# A nanobody against UPF0235 protein BAL199_14277, edit by edit

Our target is UPF0235 protein BAL199_14277, from Alphaproteobacteria.

Target sequence: MSVITPFQAGPGGVRAAVKVTPKAAADRIRGVVQDEAGVAWLQVSVTAVPEDGRANKAVTALLAKRWRVPKSSIEIVQGTTERRKVLLVRSDDTAALTARLQTWLTSEGTSA

Starting nanobody, numbered sequentially along the chain: EVQLVESGGGVVQPGRSLRLSCAASGFTFSKSSMHWVRQAPGKGLEWIGNIDSSGYAFYNPSLKSLVTISRDDSTNTLYLQMNSLRAEDTAIYYCARGKSDGYAGTSPDELGSWGKGTLVTVSS

This is the structural model for those sequences.
Amino acid sequence: MSVITPFQAGPGGVRAAVKVTPKAAADRIRGVVQDEAGVAWLQVSVTAVPEDGRANKAVTALLAKRWRVPKSSIEIVQGTTERRKVLLVRSDDTAALTARLQTWLTSEGTSA
Amino acid sequence: EVQLVESGGGVVQPGRSLRLSCAASGFTFSKSSMHWVRQAPGKGLEWIGNIDSSGYAFYNPSLKSLVTISRDDSTNTLYLQMNSLRAEDTAIYYCARGKSDGYAGTSPDELGSWGKGTLVTVSS
């Protein structure tokens, strides 16, 4: 393993491991941390409260804008009620999307 | 009572494939995220991956090309397919339930119920 990435290509698109902090002072992408299992988590904070799906909507909106993908292409597939989530970014060209998100990560994903 | 029973371990030559099973009872398997974890001799726990109730799997990046996790909700069985086994894959393999339905975390300390494990020895 030589690259720390929260993105994994898979059926139907790219899965992104995201750790959400709700009720934060600002909507931000706060960089990547690696857990003990070796999984990289993109840390995301949102000002929205973690009630009635508001934090989830805020995270989806933020990432759609930053990744330049349609909001409707992002689905939470694991951890809907948890801080640690796995998102699916749907794509007909998973290889192209994976490459683009990896490029985004190295240029923008660690700076906000 | 929650019970998770792994099987399919044994001695296997390098380069071969092996499929492990985990028989589950005592909870609603079809609604639970299920995890595989392994521990090599003298090493800490290594999370392999999980599979959620919808059948989506997520893997430890270092192992993604070597393993496949699947589930059969009609038989309450979790599977781990391992390919191209190497000596370093020698370990006790555990299945575990997430601490809540849909749990996406990867830390073994945060998993709920655990099986007793099945030993896989890769030896030439």

Every structure and binding outcome here is computed, and none is measured.

## Phenylalanine 58 to leucine

With phenylalanine 58 to leucine in place, predicted binding is weaker than for the starting design, our template for now. In the binder's CDR2, Phe58 rests against the target's strand residues Gln8, Arg15, Ala17, Val39 and Val86. The mutant cannot be placed reliably, but leucine plausibly covers this patch less well than a flat ring. We keep phenylalanine.

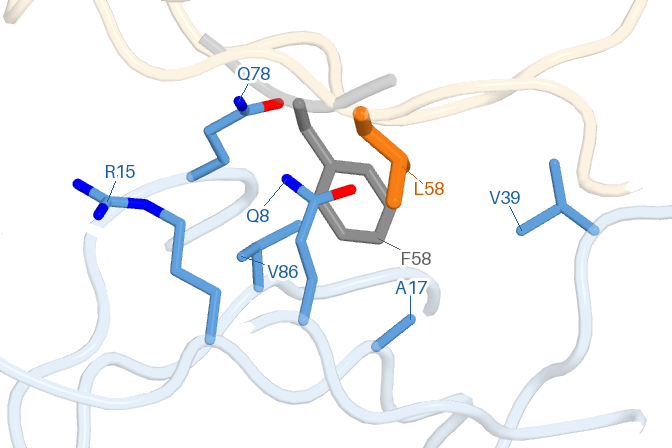
Phenylalanine 58 to leucine, old side chain gray and new orange, with target residues including Gln8, Arg15 and Val86 in blue. The close-ups each come from a single predicted structure, whose polar contacts are dashed; the description keeps to bonds found in a majority of the models.

## Asparagine 50 to serine, threonine 106 to isoleucine

Asparagine 50 to serine with threonine 106 to isoleucine: predicted unfavorable. In the template, Asn50 of CDR2 hydrogen-bonds to target Gln78, while Thr106 of CDR3 bonds to target Asp35 and touches target Val39. Serine may be too short, and isoleucine has no hydroxyl. The mutant's pose is uncertain, either edit could be responsible, and neither stays.

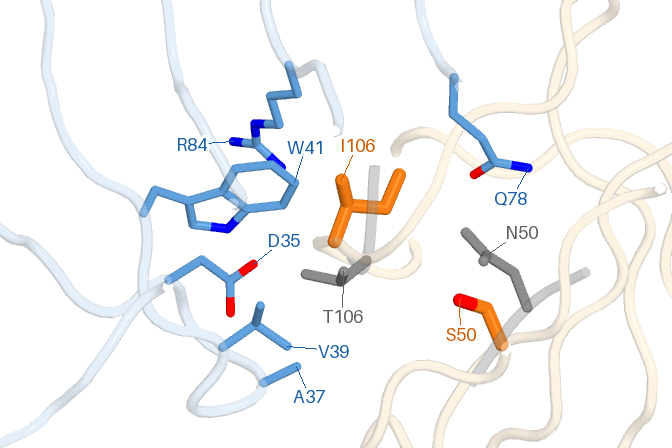
Asparagine 50 to serine and threonine 106 to isoleucine, near target Asp35, Val39 and Gln78.

## Tyrosine 56 to glutamine, tyrosine 103 to aspartate

For tyrosine 56 to glutamine with tyrosine 103 to aspartate, the computed call is unfavorable. The binder's Tyr56, in CDR2, lies against target Arg15 and Val77, while its Tyr103, in CDR3, only grazes target Gln78 and Arg84. No dependable pose emerges, so lost aromatic packing is just a possible cause. The template stands.

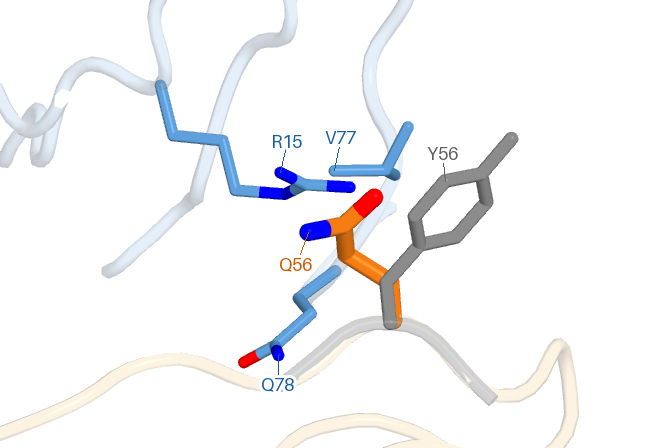
Tyrosine 56 to glutamine, overlaid on the template's pose beside target Arg15, Val77 and Gln78.

## Serine 54 to lysine, glycine 102 to aspartate

With serine 54 to lysine and glycine 102 to aspartate, the modelled complex seems more tightly bound. In CDR2, Ser54 has no consistent partner, whereas Lys54 forms a salt bridge with target Glu75. In CDR3, Asp102 keeps glycine's backbone bond to target Gly79, settles against that residue, and adds hydrogen bonds to the backbone and side chain of target Thr80. A carboxylate suits a loop offering such donors, though we cannot divide the credit. This mutant becomes the template.

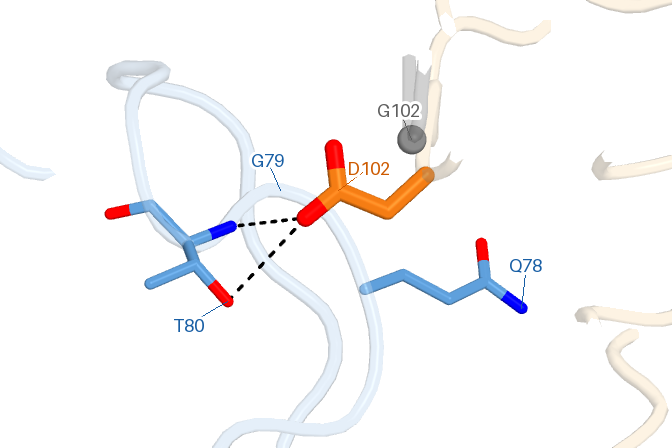
Glycine 102 to aspartate, beside target Gln78, Gly79 and Thr80.

## Tyrosine 56 to phenylalanine

Next, tyrosine 56 to phenylalanine. Predicted affinity: about the same. Either ring lies against target Arg15, Val77 and Leu88, which suggests the hydroxyl contributes little. Target Gln78 gains a hydrogen bond with the backbone of binder Phe56 and a contact with binder Asp102, without evident benefit. We keep tyrosine.

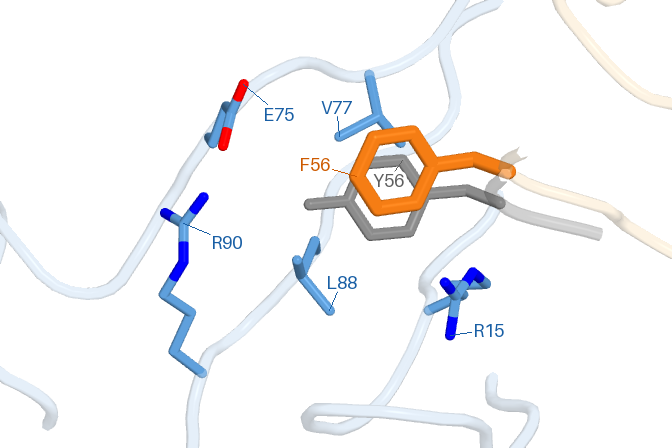
Tyrosine 56 to phenylalanine, near target Arg15, Val77 and Leu88.

## Aspartate 52 to glutamine, phenylalanine 58 to valine

The verdict on aspartate 52 to glutamine with phenylalanine 58 to valine is greatly reduced predicted binding. The template's Asp52, in CDR2, sits against target Gln78. A longer glutamine may crowd that spot, and valine is probably too small to replace the ring. With no trustworthy pose, these remain guesses, and we drop both edits.

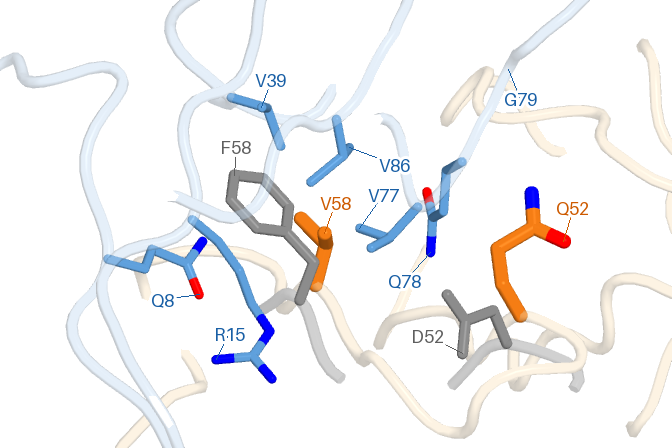
Aspartate 52 to glutamine and phenylalanine 58 to valine, near target Arg15, Gln78 and Val86.

## Phenylalanine 58 to leucine, threonine 106 to serine

With phenylalanine 58 to leucine and threonine 106 to serine in place, predicted binding is weaker than for the template. The binder's Leu58 only brushes target Gln8 and Val86, giving up the ring's broad contact. Its Ser106 still bonds to target Asp35 but loses target Val39. Leucine alone is unfavorable in the starting design, so it may explain this result too. Neither edit stays.

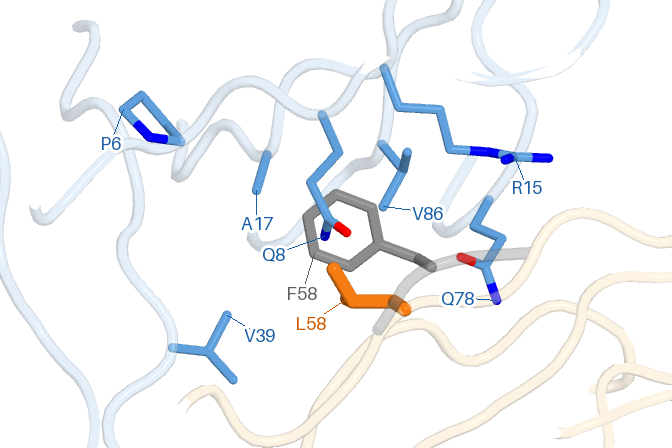
Phenylalanine 58 to leucine, facing target Gln8, Ala17, Val39 and Val86.

## Tyrosine 103 to serine

Tyrosine 103 to serine: essentially no predicted effect. The template's tyrosine merely skims target Gln78 and Glu82. Serine hydrogen-bonds to that glutamate, and binder Ala104 picks up contact with target Lys85. A small polar residue appears to serve about as well here, and the template is unchanged.

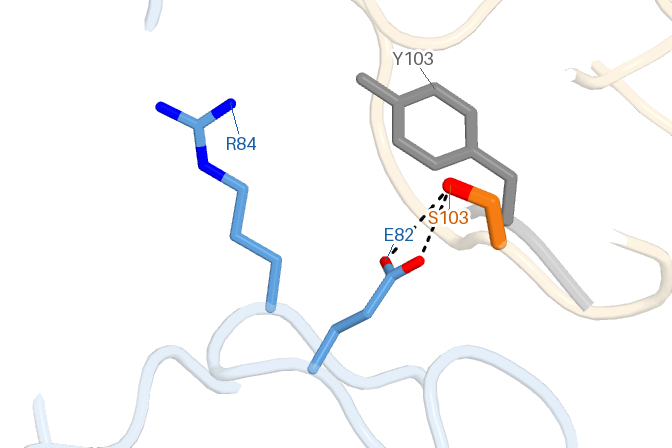
Tyrosine 103 to serine, beside target Glu82 and Arg84.

## Tyrosine 56 to tryptophan, phenylalanine 58 to leucine

When tyrosine 56 to tryptophan is evaluated with phenylalanine 58 to leucine, the computed call is unfavorable. Binder Trp56 keeps target Arg15 and Leu88, trades Val77 for Pro11, and bonds through its backbone to Arg15. Binder Leu58 makes only glancing contact with target Gln8, Arg15 and Val86. A bigger ring nearby apparently cannot make up for the phenylalanine, so we keep the template.

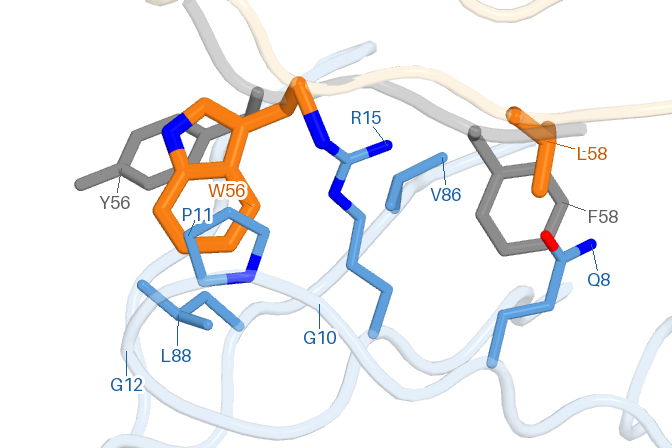
Tyrosine 56 to tryptophan and phenylalanine 58 to leucine, near target Gln8, Pro11, Arg15 and Leu88.

## Phenylalanine 58 to aspartate

With phenylalanine 58 to aspartate, the modelled complex seems far more loosely bound. You might expect an acid to pair with target Arg15, but no reliable arrangement appears. The patch also includes target Ala17, Val39 and Val86, and burying a charge against these nonpolar residues is probably costly. Phenylalanine stays.

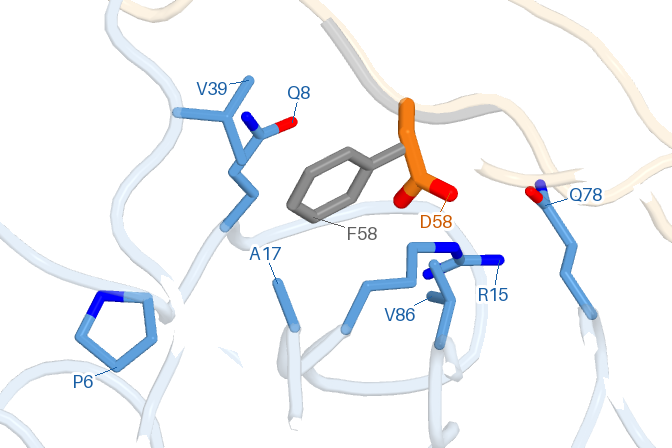
Phenylalanine 58 to aspartate, overlaid on the template's pose near target Arg15, Ala17, Val39 and Val86.

## Asparagine 50 to arginine, alanine 104 to aspartate

Now asparagine 50 to arginine with alanine 104 to aspartate. Predicted affinity: much worse. The binder's Asn50 and, from CDR3, Ala104 both meet target Gln78, one by hydrogen bonding and the other by packing. Added bulk and charge may disrupt that fit, although the mutant's placement is too uncertain to show it. We discard both edits.

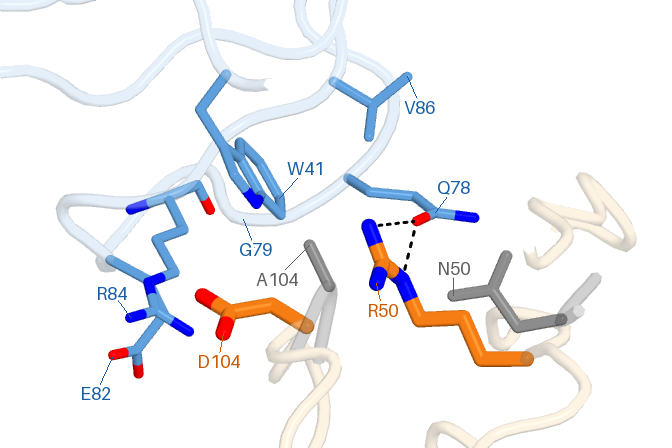
Asparagine 50 to arginine and alanine 104 to aspartate, near target Trp41, Gln78 and Arg84.

## Tyrosine 59 to serine

The verdict on tyrosine 59 to serine is sharply reduced predicted binding. This CDR2 residue bonds to target Gln8 through its backbone, which serine also has, so the contacts don't explain the loss. The mutant finds no convincing pose. Perhaps the ring supports the binder's own structure next to Phe58. We retain tyrosine.

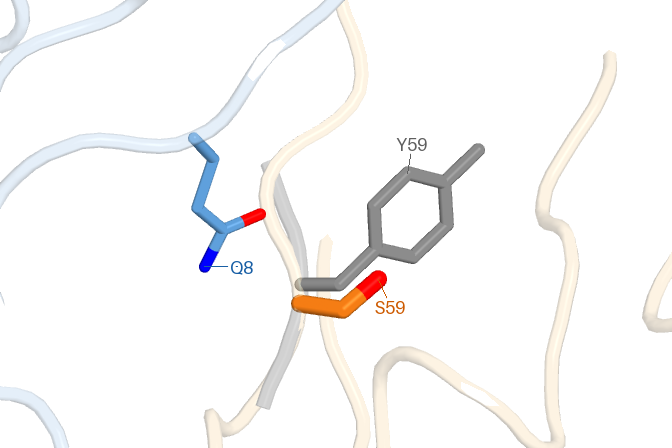
Tyrosine 59 to serine, beside target Gln8.

## Asparagine 50 to leucine, alanine 104 to leucine

With asparagine 50 to leucine and alanine 104 to leucine in place, predicted binding is far weaker than for the template. Leucine cannot reproduce asparagine's hydrogen bond to target Gln78, and it needs more room than alanine. The pose is unresolved, but this region seems to accept a greasy pair no more readily than a charged one. Neither edit goes forward.

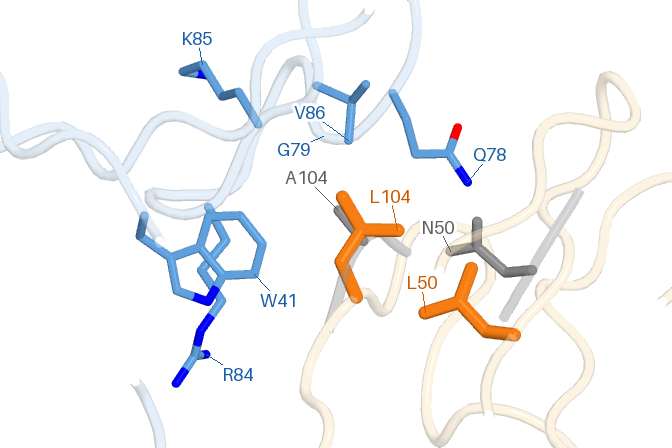
Asparagine 50 to leucine and alanine 104 to leucine, near target Trp41, Gln78 and Val86.

## Aspartate 52 to threonine, tyrosine 103 to valine

Aspartate 52 to threonine with tyrosine 103 to valine: predicted strongly favorable. Binder Thr52 rests against target Gln78, as aspartate does, and binder Val103 hardly reaches it. The binder's Asp102 gains a hydrogen bond to the backbone of target Gly79, while its Lys54 loses the salt bridge to target Glu75. These shifts don't account for so large a gain; possibly a neutral residue at 52 is easier to bury. This mutant becomes the template.

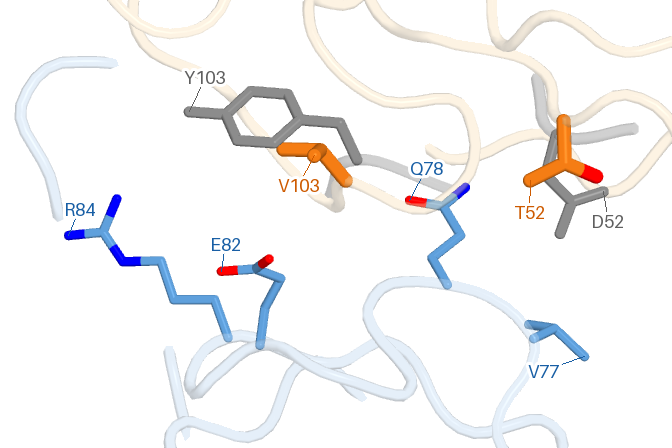
Aspartate 52 to threonine and tyrosine 103 to valine, near target Val77, Gln78 and Glu82.

## Phenylalanine 58 to tyrosine, alanine 104 to serine

For phenylalanine 58 to tyrosine with alanine 104 to serine, the computed call is strongly unfavorable. In the template, Phe58 covers its usual patch and Ala104 touches target Gln78 and Lys85. The mutant adopts a different pose, in which neither new residue holds a lasting contact. Each edit adds only a hydroxyl, suggesting that at least one site has little tolerance for extra size or polarity. We keep the template.

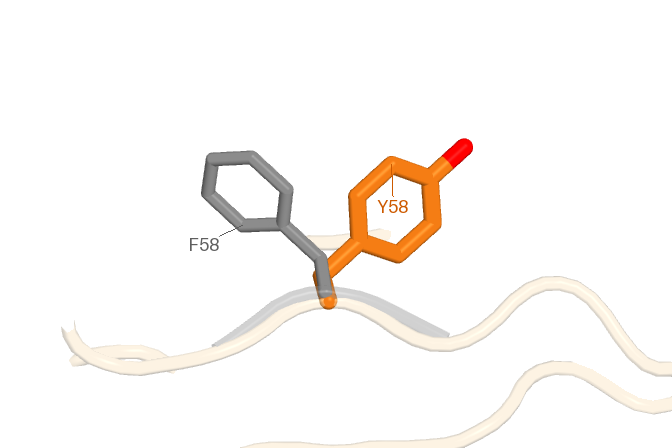
Phenylalanine 58 to tyrosine, with the old binder overlaid on the new pose and no target residue near enough to draw.

## Valine 103 to tyrosine

With valine 103 to tyrosine, the modelled complex seems more tightly bound. Where valine only grazes target Gln78, the ring lies against target Glu82, which may explain the gain, even as binder Thr106 loses contact with target Val39. This mutant becomes the template. With tyrosine restored, it differs from the template preceding the valine only by aspartate 52 to threonine, so that edit earns the credit for the earlier large gain.

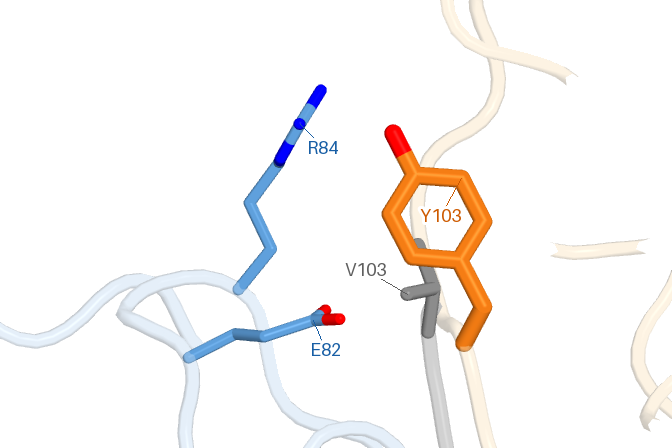
Valine 103 to tyrosine, beside target Glu82 and Arg84.

## Serine 100 to lysine, aspartate 102 to lysine

Take serine 100 to lysine with aspartate 102 to lysine. Predicted affinity: much worse. In the template's CDR3, Ser100 lightly brushes target Glu82, while Asp102 touches target Gln78 and hydrogen-bonds with target Gly79 and Thr80. Lysine's side chain cannot accept hydrogen bonds, a plausible cause, although the pose is uncertain and the edits come together. We keep neither.

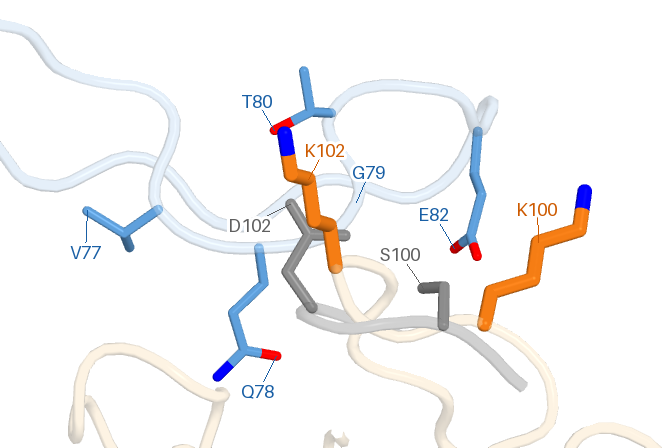
Serine 100 to lysine and aspartate 102 to lysine, overlaid on the template's pose near target Gly79, Thr80 and Glu82.

## Tyrosine 59 to aspartate, glycine 105 to glutamine

The verdict on tyrosine 59 to aspartate with glycine 105 to glutamine is greatly reduced predicted binding. Binder Asp59 keeps the backbone bond to target Gln8, while Gln105, in CDR3, loses glycine's faint contact with target Glu82 and Arg84. The framework's Trp47, Pro61 and Lys64 lose packing against target Ala37, Gly38 and Gln8, respectively. New contacts, from binder Ser62 to target Ala37 and Gly38 and from binder Asp102 to target Thr80, apparently don't compensate. This fits a structural role for Tyr59, though either edit could contribute. The template stands.

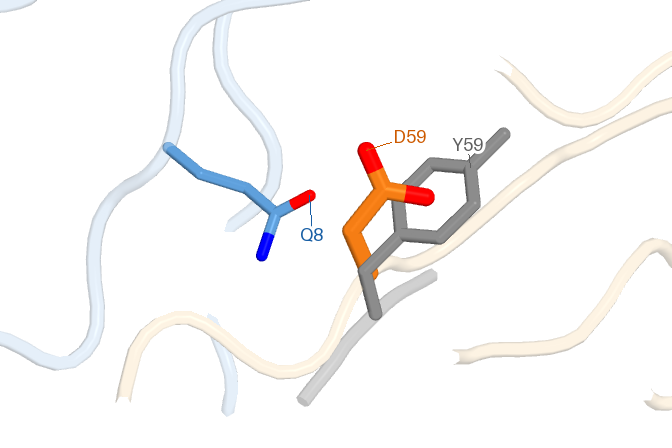
Tyrosine 59 to aspartate, beside target Gln8.

## What this target wants from a binder

The best design of the series carries aspartate 52 to threonine, serine 54 to lysine and glycine 102 to aspartate. It is predicted to bind far better than the start, with a confidently modelled interface.

Final sequence: EVQLVESGGGVVQPGRSLRLSCAASGFTFSKSSMHWVRQAPGKGLEWIGNITSKGYAFYNPSLKSLVTISRDDSTNTLYLQMNSLRAEDTAIYYCARGKSDDYAGTSPDELGSWGKGTLVTVSS

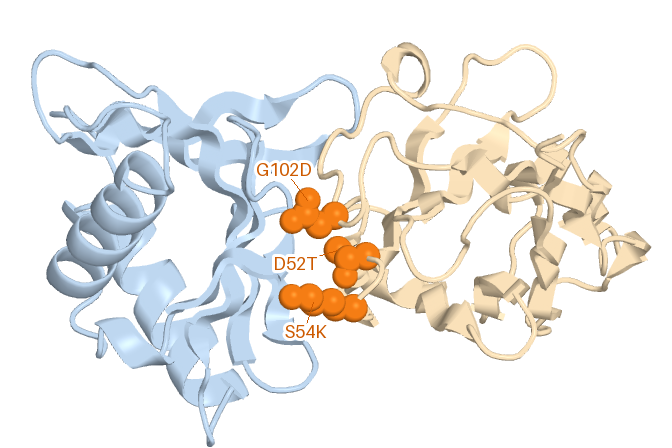
The whole final complex, target pale blue and binder pale orange, with side chains that differ from the start as orange spheres.

Against the target's strands, the predictions favor aromatic residues in CDR2. Binder Phe58 covers the patch around target Ala17, Val39 and Val86, and position 56 takes tyrosine or phenylalanine beside target Val77. Binder Tyr59 matters too, even though it touches the target through its backbone. The framework's Trp47, Asn60, Pro61 and Lys64 extend this surface.

Around target Gln78, they favor compact, neutral binder residues: Asn50 for its hydrogen bond, and Thr52 and Ala104 for close packing. In CDR3, they favor Asp102 against the target's Gly79 and Thr80, and tyrosine over valine at 103 beside target Glu82, with serine comparable to tyrosine in an earlier template. Binder Thr106 bonds to target Asp35, and binder Glu110 pairs with target Arg84. The value of binder Lys54 is uncertain, since its salt bridge does not persist.

The predictions argue against replacing the binder's Phe58 or Tyr59. With less certainty, because those edits come in pairs, they also argue against bulky or charged residues at 50 and 104, and against lysines at 100 and 102.